Q: Which surface does this minibinder cover on its target, an N-acetylmuramidase domain-containing protein from Cytophagales?

The target sequence is: MPTSLTLADYQQAAKNLRTEVAVIKAVTEVESGGQGFLPNGRVVIRFEPHLFHRYTQGQFDASHPQISFKNLRAGYPTGVLHSWQLYDEAKALNLQAARMATSFGLFQILGSNWPDCGCKSLSEFITRMSRSEAEQLNLFCNLITNWGLDDELREHQWARFARMYNGKDFKLMKYDIKLSNAYKKFSS

The starting binder is: GRQASSFEISVFRRVQAGLRAQRAAVAAGMDPKTARAELLKGLAELREKNRDDPEFVELHDFLVEPRL

Predicted starting complex, target first:
Amino acid sequence: MPTSLTLADYQQAAKNLRTEVAVIKAVTEVESGGQGFLPNGRVVIRFEPHLFHRYTQGQFDASHPQISFKNLRAGYPTGVLHSWQLYDEAKALNLQAARMATSFGLFQILGSNWPDCGCKSLSEFITRMSRSEAEQLNLFCNLITNWGLDDELREHQWARFARMYNGKDFKLMKYDIKLSNAYKKFSS
Amino acid sequence: GRQASSFEISVFRRVQAGLRAQRAAVAAGMDPKTARAELLKGLAELREKNRDDPEFVELHDFLVEPRL
């Protein structure tokens, strides 16, 4: 049974990023979907059909329109189980593209970012994502370090962190405010 | 959330390199006002080289803005 994060896991991540435990707790609360695994032991995922389209150059758009399409639109998976159904189908067509087009685990790290997570292969990334939430947190810390976003966390530059990690809609989704509020909660 | 594209990461890394260099120079004893002036000059040069790319300019300006 994959294990949930412990205080020691938060402490190790804080040491790795040279920041406060309260920062790690805040970013985990705000950026995490709450769990890294389903009850059945499978990793929590989100399959992205537009990325599968991109990584396969549209090869499957006509034959598999529900797992491969060019533009963001209705038809995205409506939950983790639906994502698994589409992801399993996509894997049968192109394993590497399916993995690269999927976000994994507690922090929903996109598979195409496996090199920035410090992995030597996409297979290593998948294996570590499947092992525990502690491993998922470690991959996240590596990504943050390799992107240079550890500076933003140490300096409490929540908007800059959210712009890079959450994307250009971070203000609409209020990620910067959520991070600030979570940090205040955990630091007092 | 949706993670940054490789383009966005490359812009961030170039801005971040300047910020890190400025902090390292101050830590090594450079006058803070001089280090800041060098940083701002480098960031302005980076912006000018990419002035015809509106996505670059928008992200660069957001990252350099002191309060966001």
């Amino acid at each position: 049974m994959p294990t949930s994060l412990t205080l020691a896991d938060y402490q190790q991540a804080a040491k790795n990023l040279r920041t406060e435990v309260a920062v790690i707790k805040a970013v985990t609360e705000v950026e995490s979907g709450g769990q890294g695994f389903l009850p059945n032991g499978r990793v929590v995922i989100r399959f992205e059909p537009h990325l599968f389209h991109r990584y396969t150059q549209g090869q499957f758009d006509a034959s598999h329109p529900q797992i491969s399409f060019k533009n963001l639109r209705a038809g995205y998976p409506t939950g983790v189980l639906h994502s698994w159904q589409l992801y399993d189908e996509a894997k049968a067509l192109n394993l590497q593209a399916a993995r690269m087009a999927t976000s994994f685990g507690l922090f929903q790290i996109l598979g195409s970012n496996w090199p920035d997570c410090g992995c030597k292969s996409l297979s290593e990334f998948i294996t570590r994502m499947s092992r525990s939430e502690a491993e998922q947190l470690n991959l996240f810390c590596n990504l943050i370090t390799n992107w240079g976003l550890d500076d933003e966390l140490r300096e409490h530059q929540w908007a800059r962190f959210a712009r890079m990690y959450n994307g250009k809609d971070f203000k609409l989704m209020k990620y910067d405010i959520k991070l600030s509020n979570a940090y205040k909660k955990f630091s007092s | 959330g949706r993670q940054a594209s490789s383009f966005e990461i490359s812009v961030f890394r170039r801005v971040q390199a300047g910020l890190r260099a400025q902090r390292a120079a101050v830590a090594a004893g450079m006058d803070p006002k001089t280090a800041r002036a060098e940083l701002l000059k480098g960031l302005a040069e980076l912006r000018e080289k990419n002035r015809d790319d509106p996505e670059f300019v928008e992200l660069h300006d957001f990252l350099v803005e002191p309060r966001l």

A: It covers a largely helical patch, where the target's Trp147, Leu149 and Met164 lie between acidic Asp151 and Glu152 and basic Arg160 and Arg163. The binder meets it with its first and third helices, while its opening loop reaches the strand around target Gln108. All structures and binding changes here are computed by a model, not measured.

Q: What does mutating the binder's glycine 1 to methionine do?

A: Predicted affinity is about the same, so the starting design remains the current lead. Gly1 only grazes target Asn166, and Met1 only grazes Arg46 and Tyr175. The added hydrophobic side chain apparently finds nowhere to settle.

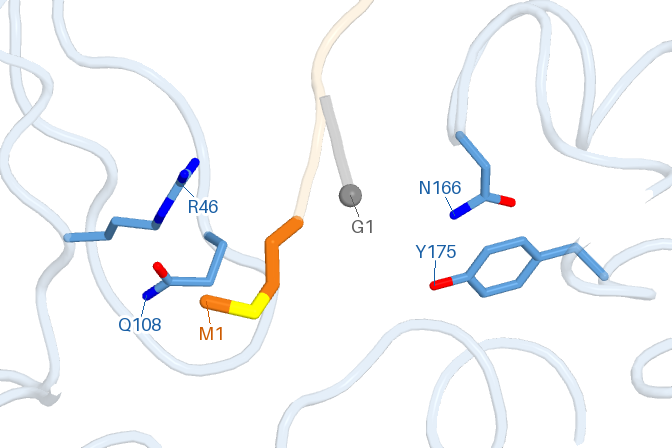
Glycine 1 to methionine near target Arg46, Gln108, Asn166 and Tyr175, with the old side chain gray, the new one orange and target residues blue. Each close-up shows one of several predicted models, with close polar atoms joined by dashes; the description keeps to bonds found in a majority of the models.

Q: What about alanine 4 to glycine together with leucine 59 to methionine?

A: That design comes out behind in the prediction. Binder Ala4 rests against target Met164 and shares a backbone hydrogen bond with it, while Leu59, in the third helix, leans on Arg163. The mutant cannot be placed reliably. Glycine may loosen the loop, but either mutation could be responsible.

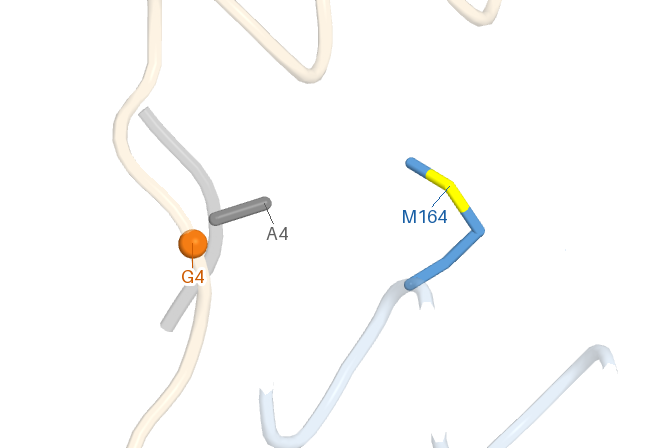
Alanine 4 to glycine beside target Met164.

Q: And phenylalanine 12 to tyrosine, in the first helix?

A: Computed binding holds level, and the mutation is not kept. Both rings sit against target Trp147, Gly148, Leu149, Glu152 and Met164, and tyrosine adds hydrogen bonds to Glu152 and the Gly148 backbone. Other changes may offset these: binder Gln16 trades its bond to Glu152 for one to Asp151, Leu63 loses a backbone bond to Arg160, and Arg20 nears the like charge of target Arg154.

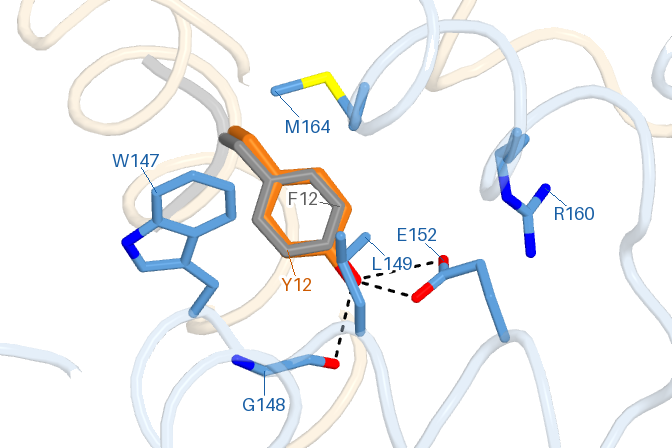
Phenylalanine 12 to tyrosine among target Trp147, Gly148, Leu149, Glu152, Arg160 and Met164.

Q: How does arginine 20 to leucine fare?

A: It underperforms in silico. Binder Arg20, further along the first helix, forms salt bridges with target Asp150 and Asp151. The mutant's placement is uncertain, but an uncharged, greasy side chain is plausibly a poor partner for those carboxylates.

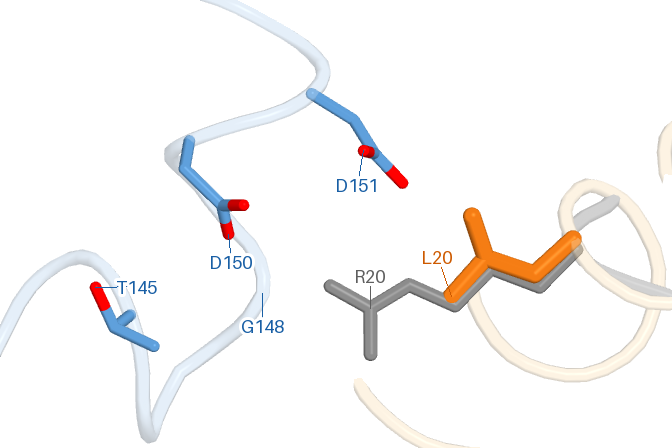
Arginine 20 to leucine, overlaid on the earlier design's pose, near target Thr145, Gly148, Asp150 and Asp151.

Q: What happens a turn later, with arginine 23 to glutamate?

A: Predicted affinity is lower. Binder Arg23 pairs with target Asp151 and Glu155, so reversing its charge probably turns attraction into repulsion. No dependable binding geometry emerges to confirm that.

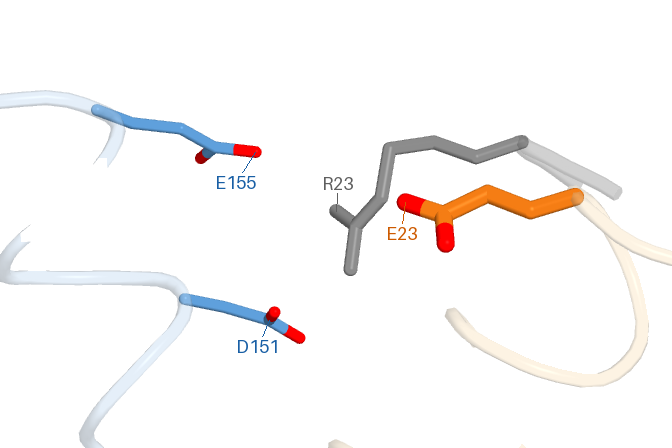
Arginine 23 to glutamate near target Asp151 and Glu155.

Q: What of glutamine 16 to lysine, combined with proline 66 to serine?

A: This design comes out ahead in the prediction and becomes the current lead. Binder Gln16 hydrogen bonds to target Glu152 and the Gly148 backbone. Lys16 keeps the backbone bond and forms salt bridges with Asp151 and Glu152, a natural match for this acidic patch. In the third helix, Ser66 settles against Arg160, where proline had no lasting contact. Binder Arg20 loses its bridge to Asp150, and Arg23 its bridge to Asp151. Neither mutation can be credited alone.

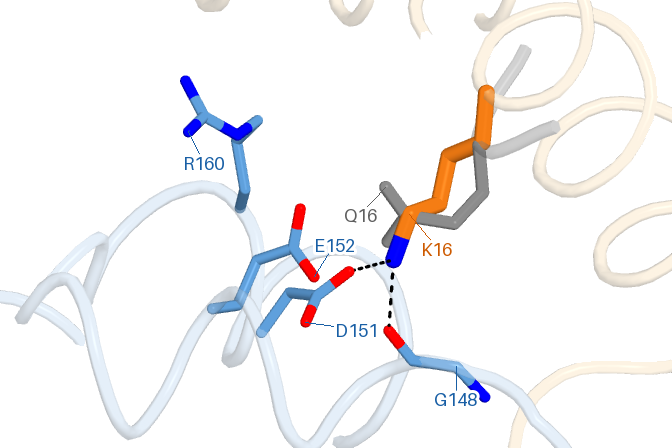
Glutamine 16 to lysine with target Gly148, Asp151, Glu152 and Arg160.

Q: With those carried forward, what does glutamate 58 to tryptophan do?

A: Computed binding goes down sharply. Binder Glu58, in the third helix, only brushes target Lys168, and the mutant has no trustworthy pose, so the contacts don't explain the drop. Perhaps a bulky neutral ring suits this basic neighborhood less than an acid does.

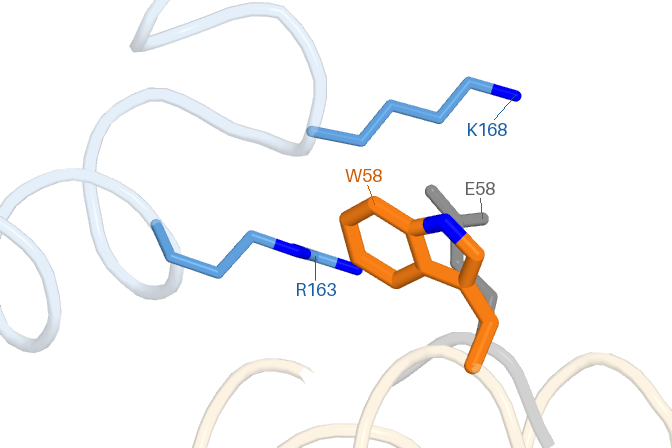
Glutamate 58 to tryptophan near target Arg163 and Lys168.

Q: And alanine 4 to isoleucine?

A: The prediction hardly moves, so alanine stays. Ile4 keeps alanine's contact with target Trp147 and Met164 and reaches Tyr165, but loses the backbone bond to Met164. Next door, binder Gln3 gives up contact with Ile109 and Trp147, and touches Leu110 without bonding to its backbone. Gains and losses seem to cancel.

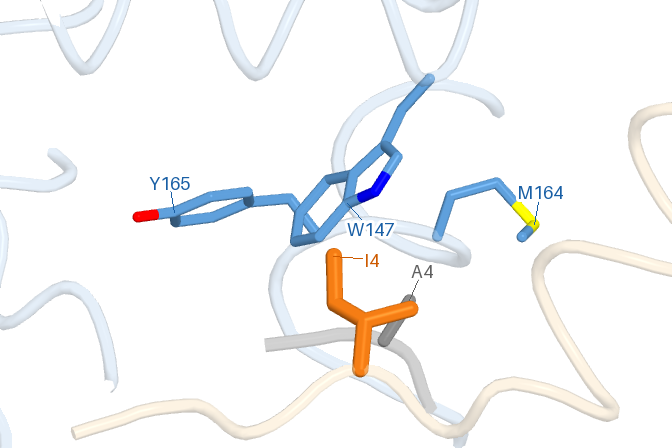
Alanine 4 to isoleucine beside target Trp147, Met164 and Tyr165.

Q: How about glutamine 3 to isoleucine with phenylalanine 12 to lysine?

A: The pair falls far behind in the prediction. Binder Gln3 hydrogen bonds to target Asn113 and the backbones of Gln108 and Leu110, which isoleucine's side chain cannot do. Lysine puts a charge where the Phe12 ring lay against Leu149 and Met164. Either could be costly, and the mutant's position is too uncertain to say more.

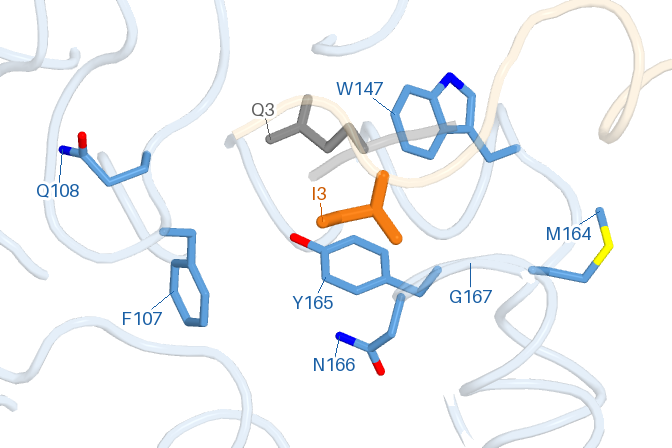
Glutamine 3 to isoleucine near target Phe107, Gln108, Trp147, Met164 and Tyr165.

Q: What if phenylalanine 12 to isoleucine is paired with glutamate 58 to glutamine?

A: Predicted affinity is lower, and the model settles on no clear arrangement. Isoleucine is hydrophobic but may not cover target Gly148, Leu149, Glu152 and Met164 as a flat ring does. Glutamine also removes the charge near target Lys168, so the cause remains open.

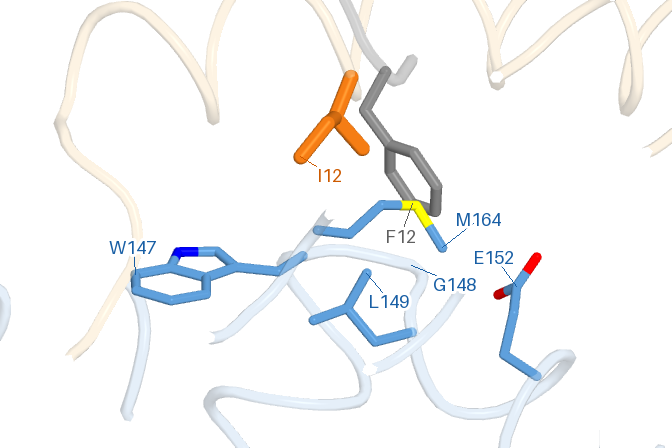
Phenylalanine 12 to isoleucine among target Trp147, Gly148, Leu149, Glu152 and Met164.

Q: What does arginine 67 to tyrosine do, at the end of the third helix?

A: It outperforms the current lead in silico by a wide margin and takes its place. Binder Arg67 forms a salt bridge with target Glu152, but also presses against the positive Arg160. Tyr67 still lies against Arg160 and hydrogen bonds to both, so it likely serves these opposite charges without the repulsion. Binder Glu58 also gains a salt bridge with Arg163, although Ala4 loses touch with Met164 and Ser66 no longer rests on Arg160.

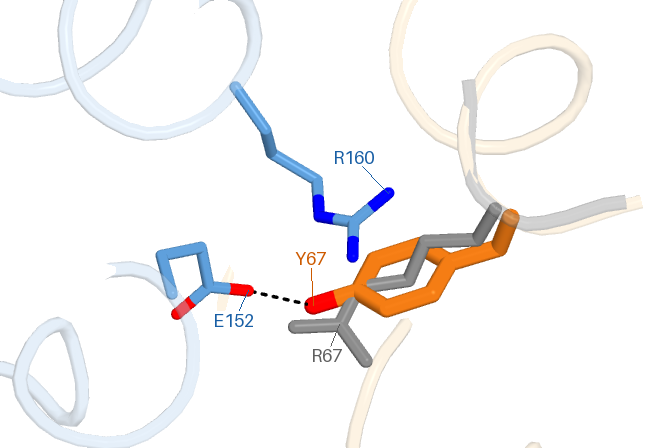
Arginine 67 to tyrosine with target Glu152 and Arg160.

Q: On that lead, what about glutamate 8 to glycine plus leucine 59 to glutamine?

A: Computed binding goes down steeply. Binder Glu8, in the first helix, forms a salt bridge with target Arg163, whereas Gly8 merely skims Met164. Gln59 hydrogen bonds to Arg163 but gives up leucine's packing against Arg163 and Met164. Both mutations alter the hold on the same arginine, and glycine may also weaken the helix, so their effects cannot be separated.

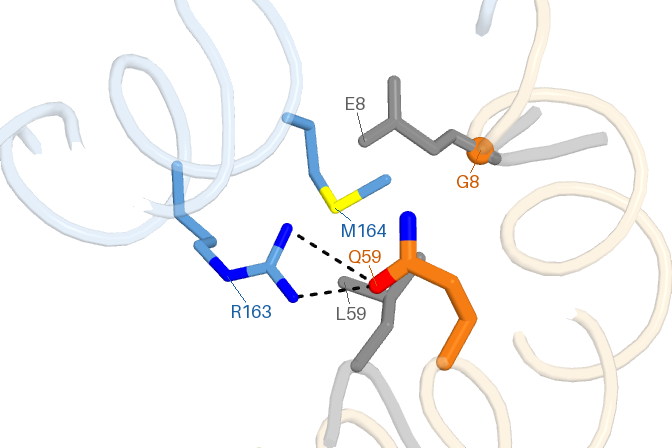
Leucine 59 to glutamine and glutamate 8 to glycine beside target Arg163 and Met164.

Q: And alanine 4 to tryptophan?

A: Predicted affinity is much lower. Ala4 now touches only target Trp147, while Trp4 also reaches Leu149, Met164 and Tyr165. However, binder Gln3 loses its bond to the Gln108 backbone and its contact with Ile109 and Trp147. The large ring seems to gain its contacts by displacing its neighbor.

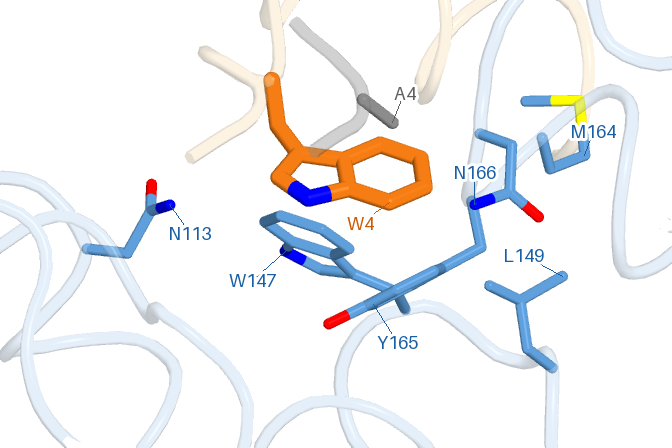
Alanine 4 to tryptophan among target Asn113, Trp147, Leu149, Met164, Tyr165 and Asn166.

Q: How does phenylalanine 12 to tyrosine fare in the current lead?

A: Here it comes out ahead in the prediction and is kept. The ring stays against target Gly148, Leu149, Glu152 and Met164, and tyrosine again adds hydrogen bonds to Glu152 and the Gly148 backbone, while binder Lys16 loses its bridge to Glu152. Those same bonds brought no predicted gain earlier, so the benefit appears to depend on the mutations since adopted at 16, 66 and 67. The contacts don't show which.

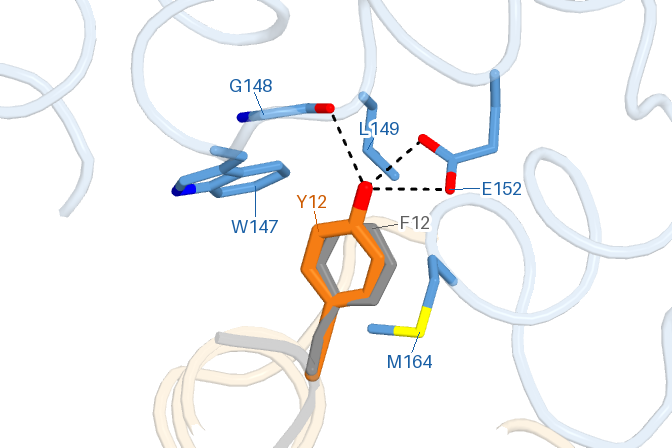
Phenylalanine 12 to tyrosine beside target Trp147, Gly148, Leu149, Glu152 and Met164.

Q: What about alanine 4 to tyrosine with glutamate 48 to serine?

A: That design underperforms in silico. Tyr4 adds target Met164 to alanine's contact with Trp147, but binder Gln3 loses its bond to the Gln108 backbone and its contact with Tyr165. Position 48, in the second helix, stays clear of the target with either residue. Crowding in the loop is plausible, as with tryptophan, though the serine could contribute.

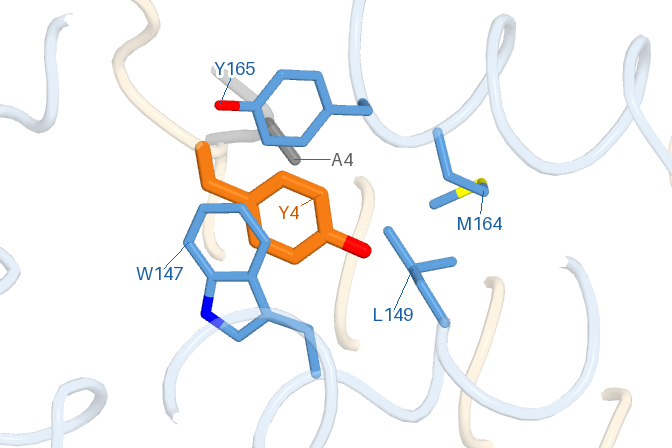
Alanine 4 to tyrosine near target Trp147, Leu149, Met164 and Tyr165.

Q: Which design is best overall?

A: It combines glutamine 16 to lysine, proline 66 to serine, arginine 67 to tyrosine and phenylalanine 12 to tyrosine. Its predicted affinity is far higher than the starting design's, and its interface is modelled with confidence.

Its sequence is: GRQASSFEISVYRRVKAGLRAQRAAVAAGMDPKTARAELLKGLAELREKNRDDPEFVELHDFLVESYL

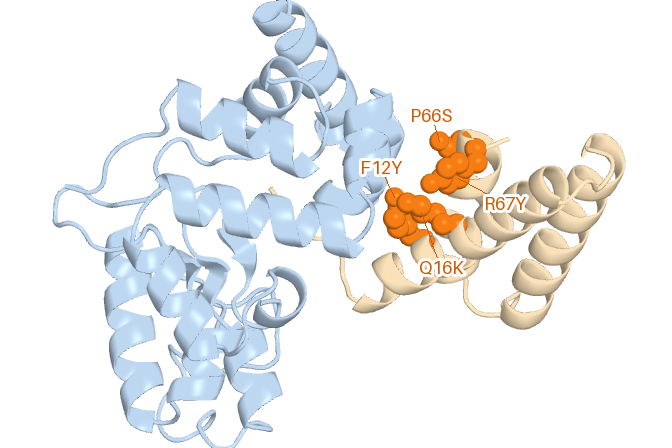
The final complex, with the target pale blue, the binder pale orange and side chains that differ from the start as orange spheres.

Q: So what does this target want from a binder?

A: The predictions favor tyrosines at binder positions 12 and 67, the first covering target Leu149 and Met164 while bonding to Glu152, the second linking Glu152 and Arg160. They favor positive side chains toward the acidic patch, with Lys16 meeting Asp151 and arginines retained at 20 and 23, although those two make no steady contact in the final model.

On the basic side, the favored design has acidic Glu8 and Glu58 pairing with target Arg163, hydrophobic Leu59, Phe62 and Leu63 against Arg163 or Arg160, and Ser66 bonding to Arg160. In the loop, polar Gln3 bonds to the target's strand, while small Ala4 joins the first helix's Ile9 against Trp147.

The predictions argue against large aromatics at 4 or 58, leucine at 20, an acid at 23 and a positive charge at 67. Losing Gln3, Glu8, Leu59 or the ring at 12 also looks unfavorable, though that evidence comes only from paired mutations.